The target is a DUF2218 domain-containing protein from Gammaproteobacteria, possibly a single domain of it: MKTLKAHVSTPHGERYIARLCRHFSHKIPATWEGTRGEIHFDMGTCKLEANETALLLRAEAENGENVQTVADVTGSHLERFAAGGREGEKLTVAWAP

The starting binder is a nanobody: QVQLVESGGGSVQAGGSLRLSCAASGYTLDIFAMGWFRQAPGKEREGVAALRVYGGRTYYADSVKGRFTVSLDNAKNTVYLQMNSLKPEDTALYYCAASDRYTSGYLDPSAYDYWGQGTQVTVSA

The predicted pose of the binder on its target:
């Protein structure tokens, strides 16, 4: 099991969780409730959690290539949704073990 | 509801170069991967080169590593295949393909649902 984590400073984490999970649910299993969400890609899982100041992301997969794929897909979508949404927020998602 | 149009095929002598292009149109928002595949007469379709749209990661068949380069122009939704040092065994019908599934089989034809009609590449000795 390989893991990558990201801490994204934003007060809008709950809204981003809902938007991310709704988007992916059209193609793959994704669920969310309140301040938590999960996205189940074929190659791994991304778990999401928000508090008042941050959105926390946890990518998990069996190998390094797959965990990086989960991180890249989720992070790029978050960055795009934040920039194109009502908030107009430029986020940079940085991943670390 | 994604349409793919290839161009750039042709005939070339061994050692030469060609650049294939594949323009994607329609509903491209969910495209996760794009790739190039080839089929020679009497053989099965095989993966040549592919890229993951998010993160820009590229994948190559061993037979083309160091000779072929796949790239993406996001603004034009166009993927390219630069083919250098071409050999007669590269002769095939080349297809562009796209996938909106989140899988890791980038050179596996079964991972792709959208296909172009193909462009012929012929390499003479």
């Amino acid at each position: 099991m390989k893991t990558l984590k990201a801490h994204v400073s934003t007060p809008h984490g709950e809204r981003y969780i809902a938007r991310l999970c709704r988007h992916f649910s059209h193609k793959i299993p994704a669920t969310w409730e309140g301040t938590r969400g999960e996205i189940h890609f074929d190659m791994g899982t991304c778990k999401l959690e928000a508090n008042e100041t941050a959105l926390l992301l946890r990518a998990e997969a069996e190998n390094g290539e797959n965990v990086q794929t989960v991180a890249d897909v989720t992070g790029s979508h978050l960055e795009r949704f934040a920039a194109g949404g009502r908030e107009g927020e430029k986020l940079t998602v940085a991943w670390a073990p | 509801q994604v349409q793919l149009v290839e161009s750039g095929g042709g005939s070339v002598q061994a050692g030469g170069s060609l650049r294939l292009s594949c323009a994607a149109s329609g509903y491209t928002l969910d495209i996760f991967a794009m790739g190039w595949f080839r089929q020679a007469p009497g053989k099965e379709r095989e993966g040549v080169a592919a890229l993951r749209v998010y993160g820009g990661r590229t994948y190559y068949a061993d037979s083309v590593k160091g000779r072929f380069t796949v790239s993406l122009d996001n603004a034009k939704n166009t993927v390219y295949l630069q083919m250098n040092s071409l050999k007669p065994e590269d002769t095939a019908l080349y297809y562009c393909a796209a996938s909106d599934r989140y899988t890791s089989g980038y050179l596996d034809p079964s991972a792709y649902d959208y296909w172009g009609q193909g462009t012929q590449v012929t390499v003479s000795a």

The target site is mostly helical, including His23, Phe24, Lys27 and a stretch from Glu65 to Arg80. A strand adds Phe41, and loops add Ile28, Asp42 and Met43. Numbering is sequential along each chain, not an antibody scheme. All structures and binding effects here are computed, not measured.

L29Q changes CDR1 of the starting design, which has no reliable pose from which to read Leu29's contacts. Is the mutant predicted to bind more strongly or more weakly? Much more strongly, making it the best design so far. Gln29 grazes target Arg80. A polar side chain may suit this charged neighbor better, though so light a contact hardly explains the gain.

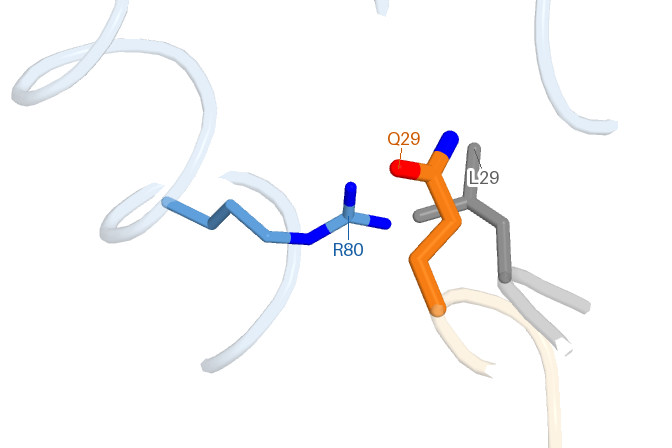
L29Q beside target Arg80, with the old side chain gray, the new one orange and target residues blue. Each close-up shows one of several predicted models, with close polar atoms joined by dashes; the text goes by what most predictions agree on, which may be fewer bonds.

G55M replaces a CDR2 glycine that brushes target Asp72. What is the predicted verdict? Strongly detrimental, so Gly55 stays. The mutant has no dependable pose, perhaps because the loop needs glycine's flexibility or has no room for a side chain.

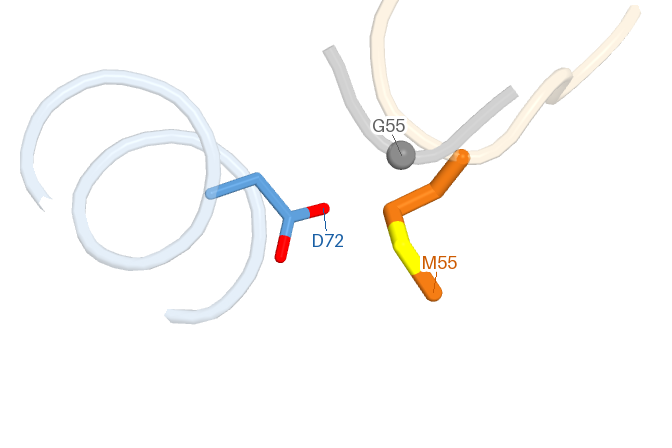
G55M with target Asp72.

S104T alters a CDR3 serine in light contact with target Met43. Is it predicted to enhance affinity, reduce it or be neutral? It enhances it and is kept. Thr104 packs against Met43, its extra methyl group probably giving that nonpolar side chain more to rest on.

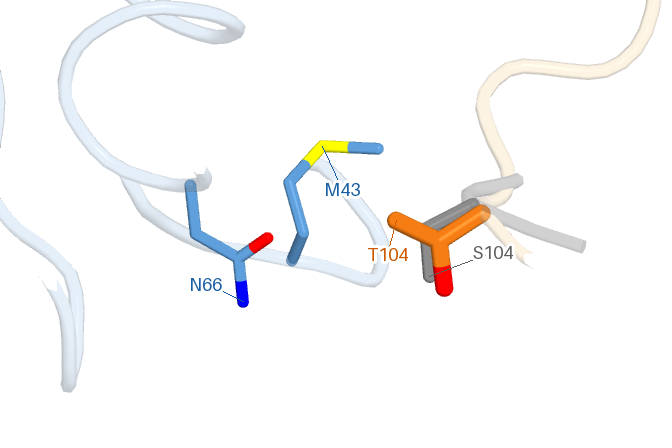
S104T with target Met43 and Asn66.

M34L changes a CDR1 methionine with no lasting target contact. Does the modelled association become less stable? No, it becomes more stable, and the mutation is carried forward. Leu34 makes no lasting contact either, so any explanation is indirect, possibly better packing within the nanobody.

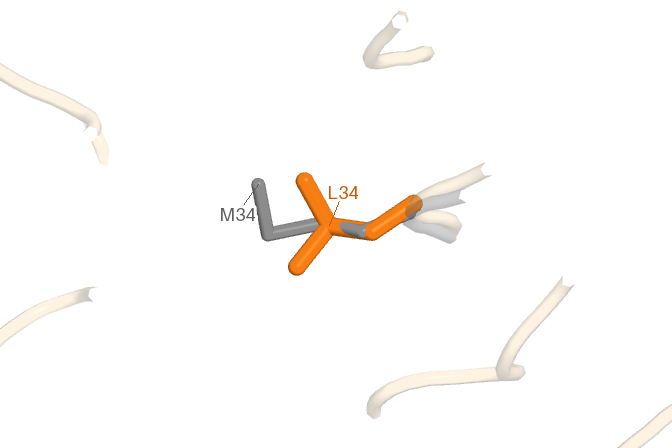
M34L, with no target residue close enough to draw.

R57K replaces a CDR2 arginine that lies against target Glu65 and forms a salt bridge with it. Does it raise predicted binding? No, binding is about flat, and Arg57 stays. Lys57 only skims Glu65, suggesting that this bridge matters little, at least while the positive charge remains.

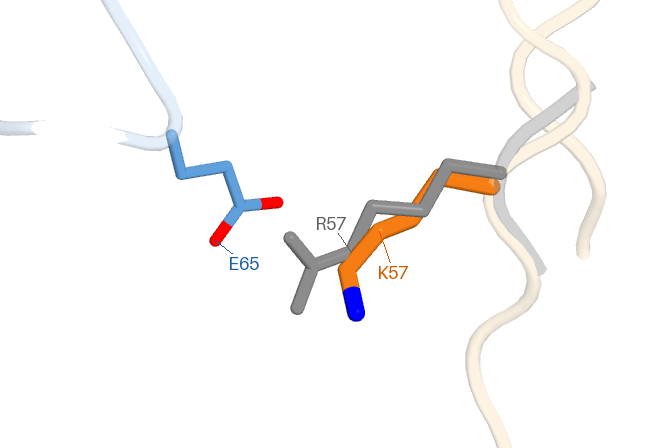
R57K with target Glu65.

Y54I removes a CDR2 tyrosine resting on target Asp72, Val73, Ser76 and His77. Is the mutant expected to be a stronger or weaker binder than the best design so far? A weaker one, and it is dropped. Ile54 keeps the first three contacts but misses His77, while binder Arg52 gains packing against Asp72. Isoleucine probably lacks the reach to span this stretch of helix.

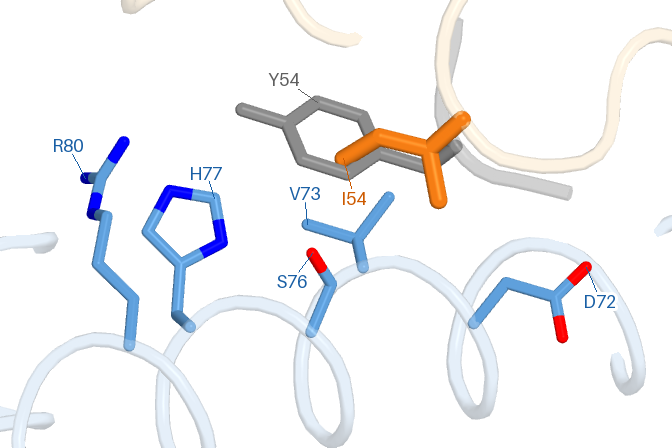
Y54I with target Asp72, Val73, Ser76, His77 and Arg80.

Y102N replaces a CDR3 tyrosine nestled against target Phe24, Ile28, Phe41 and Val73. How does it fare in prediction? It is highly detrimental and is discarded. No reliable pose remains, and a small polar amide is probably a poor substitute for an aromatic ring in this hydrophobic cluster.

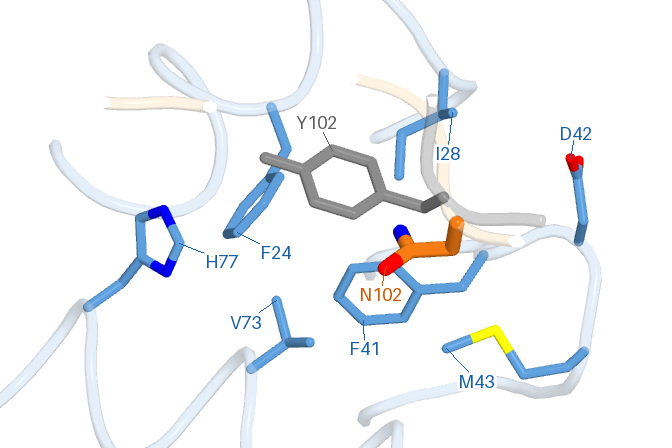
Y102N with target residues including Phe24, Ile28, Phe41 and Val73.

G55S puts a small polar side chain on the glycine that grazes target Asp72. Is its computed effect on affinity enhancing, reducing or neutral? Sharply reducing, so Gly55 remains. The pose again becomes uncertain. Since serine and methionine both fare badly, the position likely needs glycine's backbone freedom or its lack of any side chain.

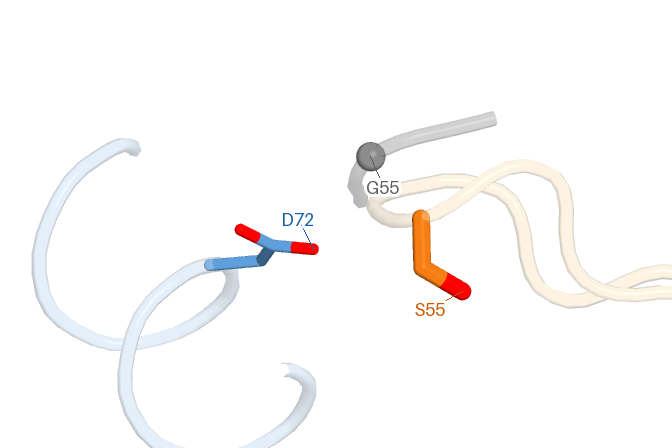
G55S with target Asp72.

F32L+D100N changes two loops. In CDR1, Phe32 packs against target Thr69 and Val73, while in CDR3, Asp100 holds target Lys27 through a salt bridge and a backbone hydrogen bond. Does the pair make the predicted association less stable? Yes, far less, and neither mutation is kept. The mutant has no trustworthy pose. Losing the ring, the charge or both could be responsible.

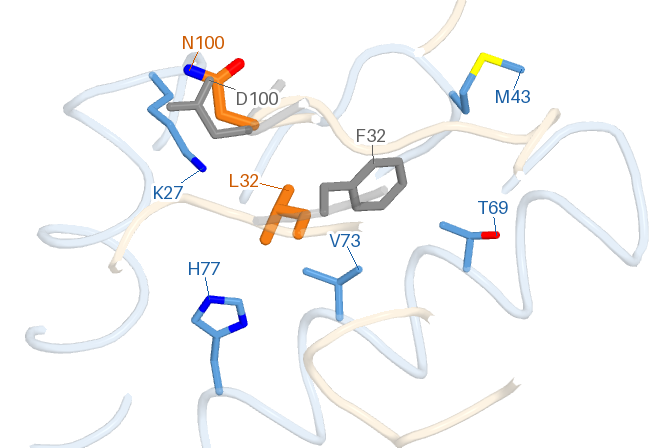
F32L+D100N with target residues including Lys27, Thr69 and Val73.

Y59L replaces a CDR2 tyrosine that leans on target Glu65 and hydrogen-bonds to it. Does modelled binding rise? No, it falls steeply, so Tyr59 stays. Leu59 has no steady contact, and the binder also loses Arg52's salt bridge to Asp72 and Thr104's packing on Met43. Tyrosine's ring and hydroxyl may help position the wider interface.

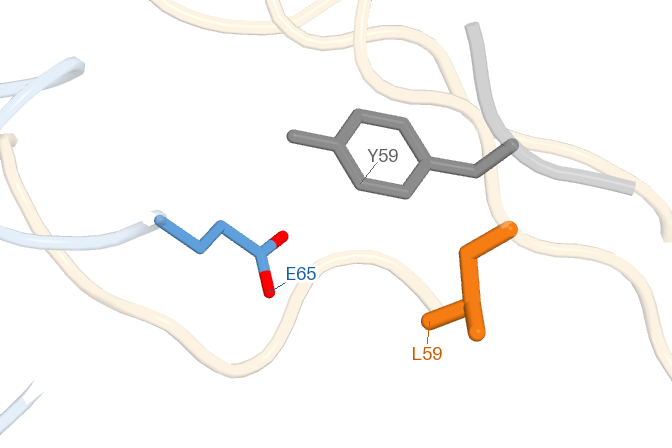
Y59L with target Glu65.

R52K changes a CDR2 arginine that packs against and hydrogen-bonds to target Thr69 while forming a salt bridge with Asp72. Is the mutant predicted to be stronger or weaker? Much weaker, and it is set aside. Lys52 keeps the Thr69 contacts but pairs with Glu65 instead of Asp72. Elsewhere, binder Gln29 trades its backbone hydrogen bond to Arg80 for a different one, Asp30 gains a hydrogen bond to His23, and Asp100 loses its backbone bond to Lys27. Arginine's longer, forked side chain seems to set a geometry that charge alone cannot.

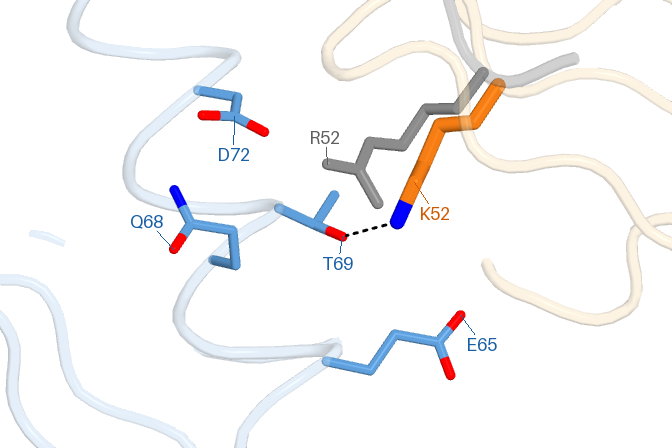
R52K with target Glu65, Gln68, Thr69 and Asp72.

T103F+G105R alters CDR3, where Thr103 brushes target Asp42 and Met43 and Gly105 has no steady contact. What is the computed verdict? Beneficial, and both mutations join the best design so far. Phe103 only grazes Met43, Arg105 makes no lasting contact, and binder Asp100 loses its salt bridge to Lys27. The contacts do not explain the gain, and neither mutation can be credited alone.

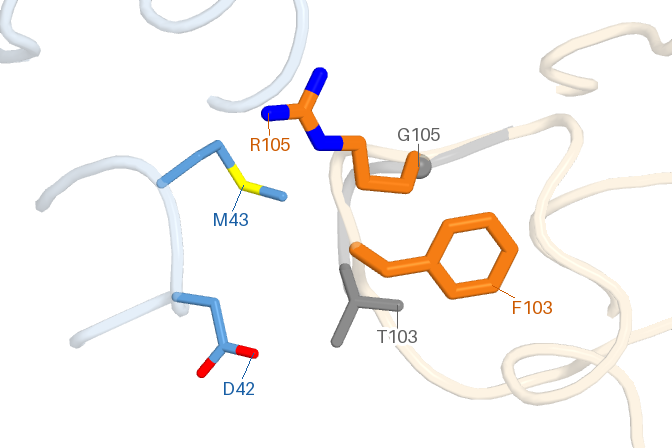
T103F+G105R with target Asp42 and Met43.

D30N neutralizes a CDR1 aspartate that forms a salt bridge with target Arg80. Does predicted affinity rise, fall or hold? It falls, so Asp30 is retained. Asn30 still hydrogen-bonds to Arg80, and since the two side chains are similar in shape, the missing charge is the likely cause.

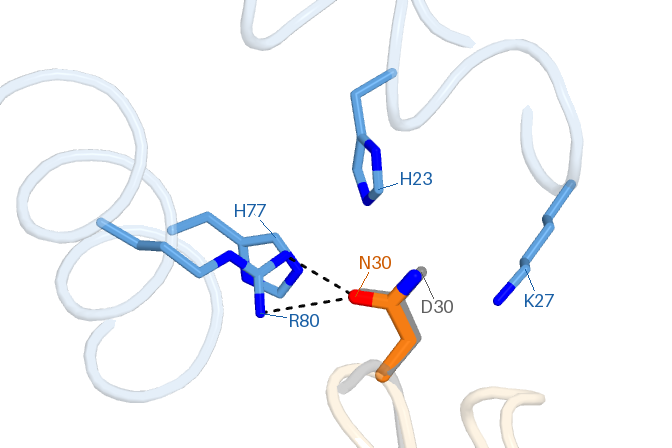
D30N with target His23, Lys27, His77 and Arg80.

Y54H puts a smaller ring in place of the tyrosine spanning target Asp72, Val73, Ser76 and His77. Does the modelled complex lose stability? Yes, and Tyr54 stays. Like isoleucine, His54 keeps the first three contacts and misses His77, suggesting that reach matters and that aromaticity alone is not enough.

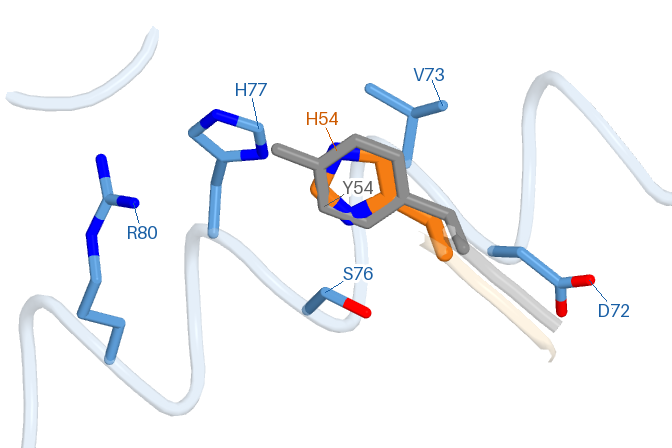
Y54H with target Asp72, Val73, Ser76, His77 and Arg80.

Y102N is tried on the updated design, where Tyr102 touches target Lys27 as well as Phe24, Ile28, Phe41 and Val73. Does it raise predicted binding here? No, it lowers it drastically and is dropped. Again no reliable pose emerges, supporting the idea that this ring anchors the binder.

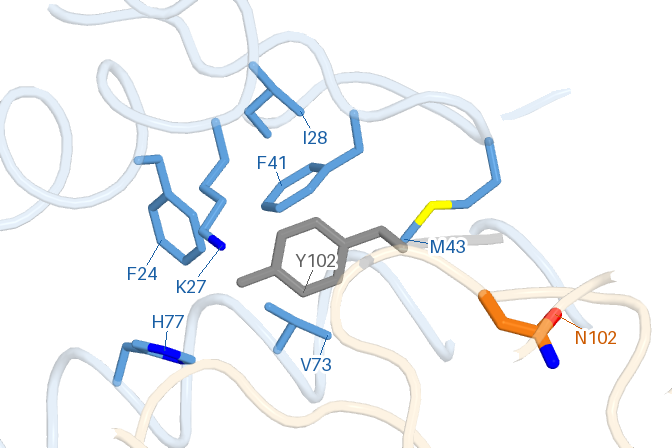
Y102N with target residues including Phe24, Lys27, Ile28, Phe41 and Val73.

D30Y puts a bulky ring in place of the aspartate paired with target Arg80. Is a stronger or weaker binder expected? A far weaker one, so Asp30 stays. Tyr30 lies against His23 and Lys27 instead, and binder Tyr102 gains contact with Met43. However, Gln29 loses its packing and backbone hydrogen bond with Arg80, and Tyr59 its packing on Glu65. Added bulk probably shifts the binder, compounding the loss of charge.

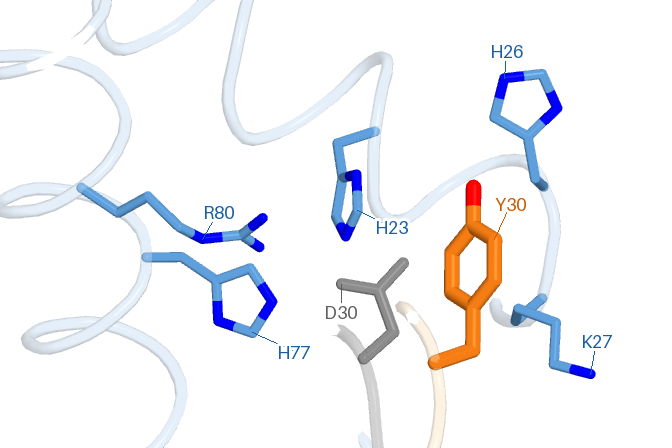
D30Y with target His23, His26, Lys27, His77 and Arg80.

The best design overall carries L29Q+M34L+T103F+S104T+G105R, has a confidently modelled interface and is predicted to bind far better than the start: QVQLVESGGGSVQAGGSLRLSCAASGYTQDIFALGWFRQAPGKEREGVAALRVYGGRTYYADSVKGRFTVSLDNAKNTVYLQMNSLKPEDTALYYCAASDRYFTRYLDPSAYDYWGQGTQVTVSA

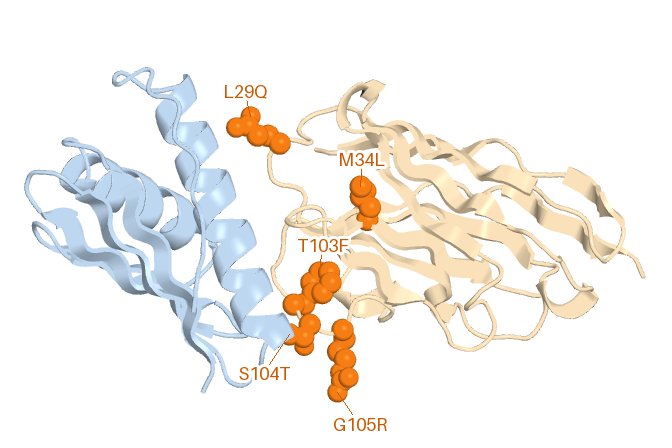
The final complex, with the target pale blue, the binder pale orange and side chains that differ from the start as orange spheres.

For this target, the predictions favor large aromatic side chains on the nonpolar surface. Binder Tyr102 covers the cluster around target Phe24, Ile28, Phe41 and Val73, and Tyr54 reaches along the helix to His77. Phe32 packs against Thr69 and Val73, though it is never tested alone, and Thr104 supplies packing against Met43.

Around these, the predictions favor well-placed polar partners: binder Gln29 and a negatively charged Asp30 for target Arg80, Arg52 for Thr69 and Asp72, and Tyr59 for Glu65. Position 57 accepts arginine or lysine, and Asp100 reaches Lys27 through a backbone hydrogen bond. Leu34 and the Phe103 and Arg105 pair are also favored, for reasons the contacts leave open.

The changes to avoid, by these predictions, are adding a side chain at binder position 55, shrinking the tyrosines at 54, 59 or 102, removing the charge at 30 and substituting lysine for Arg52.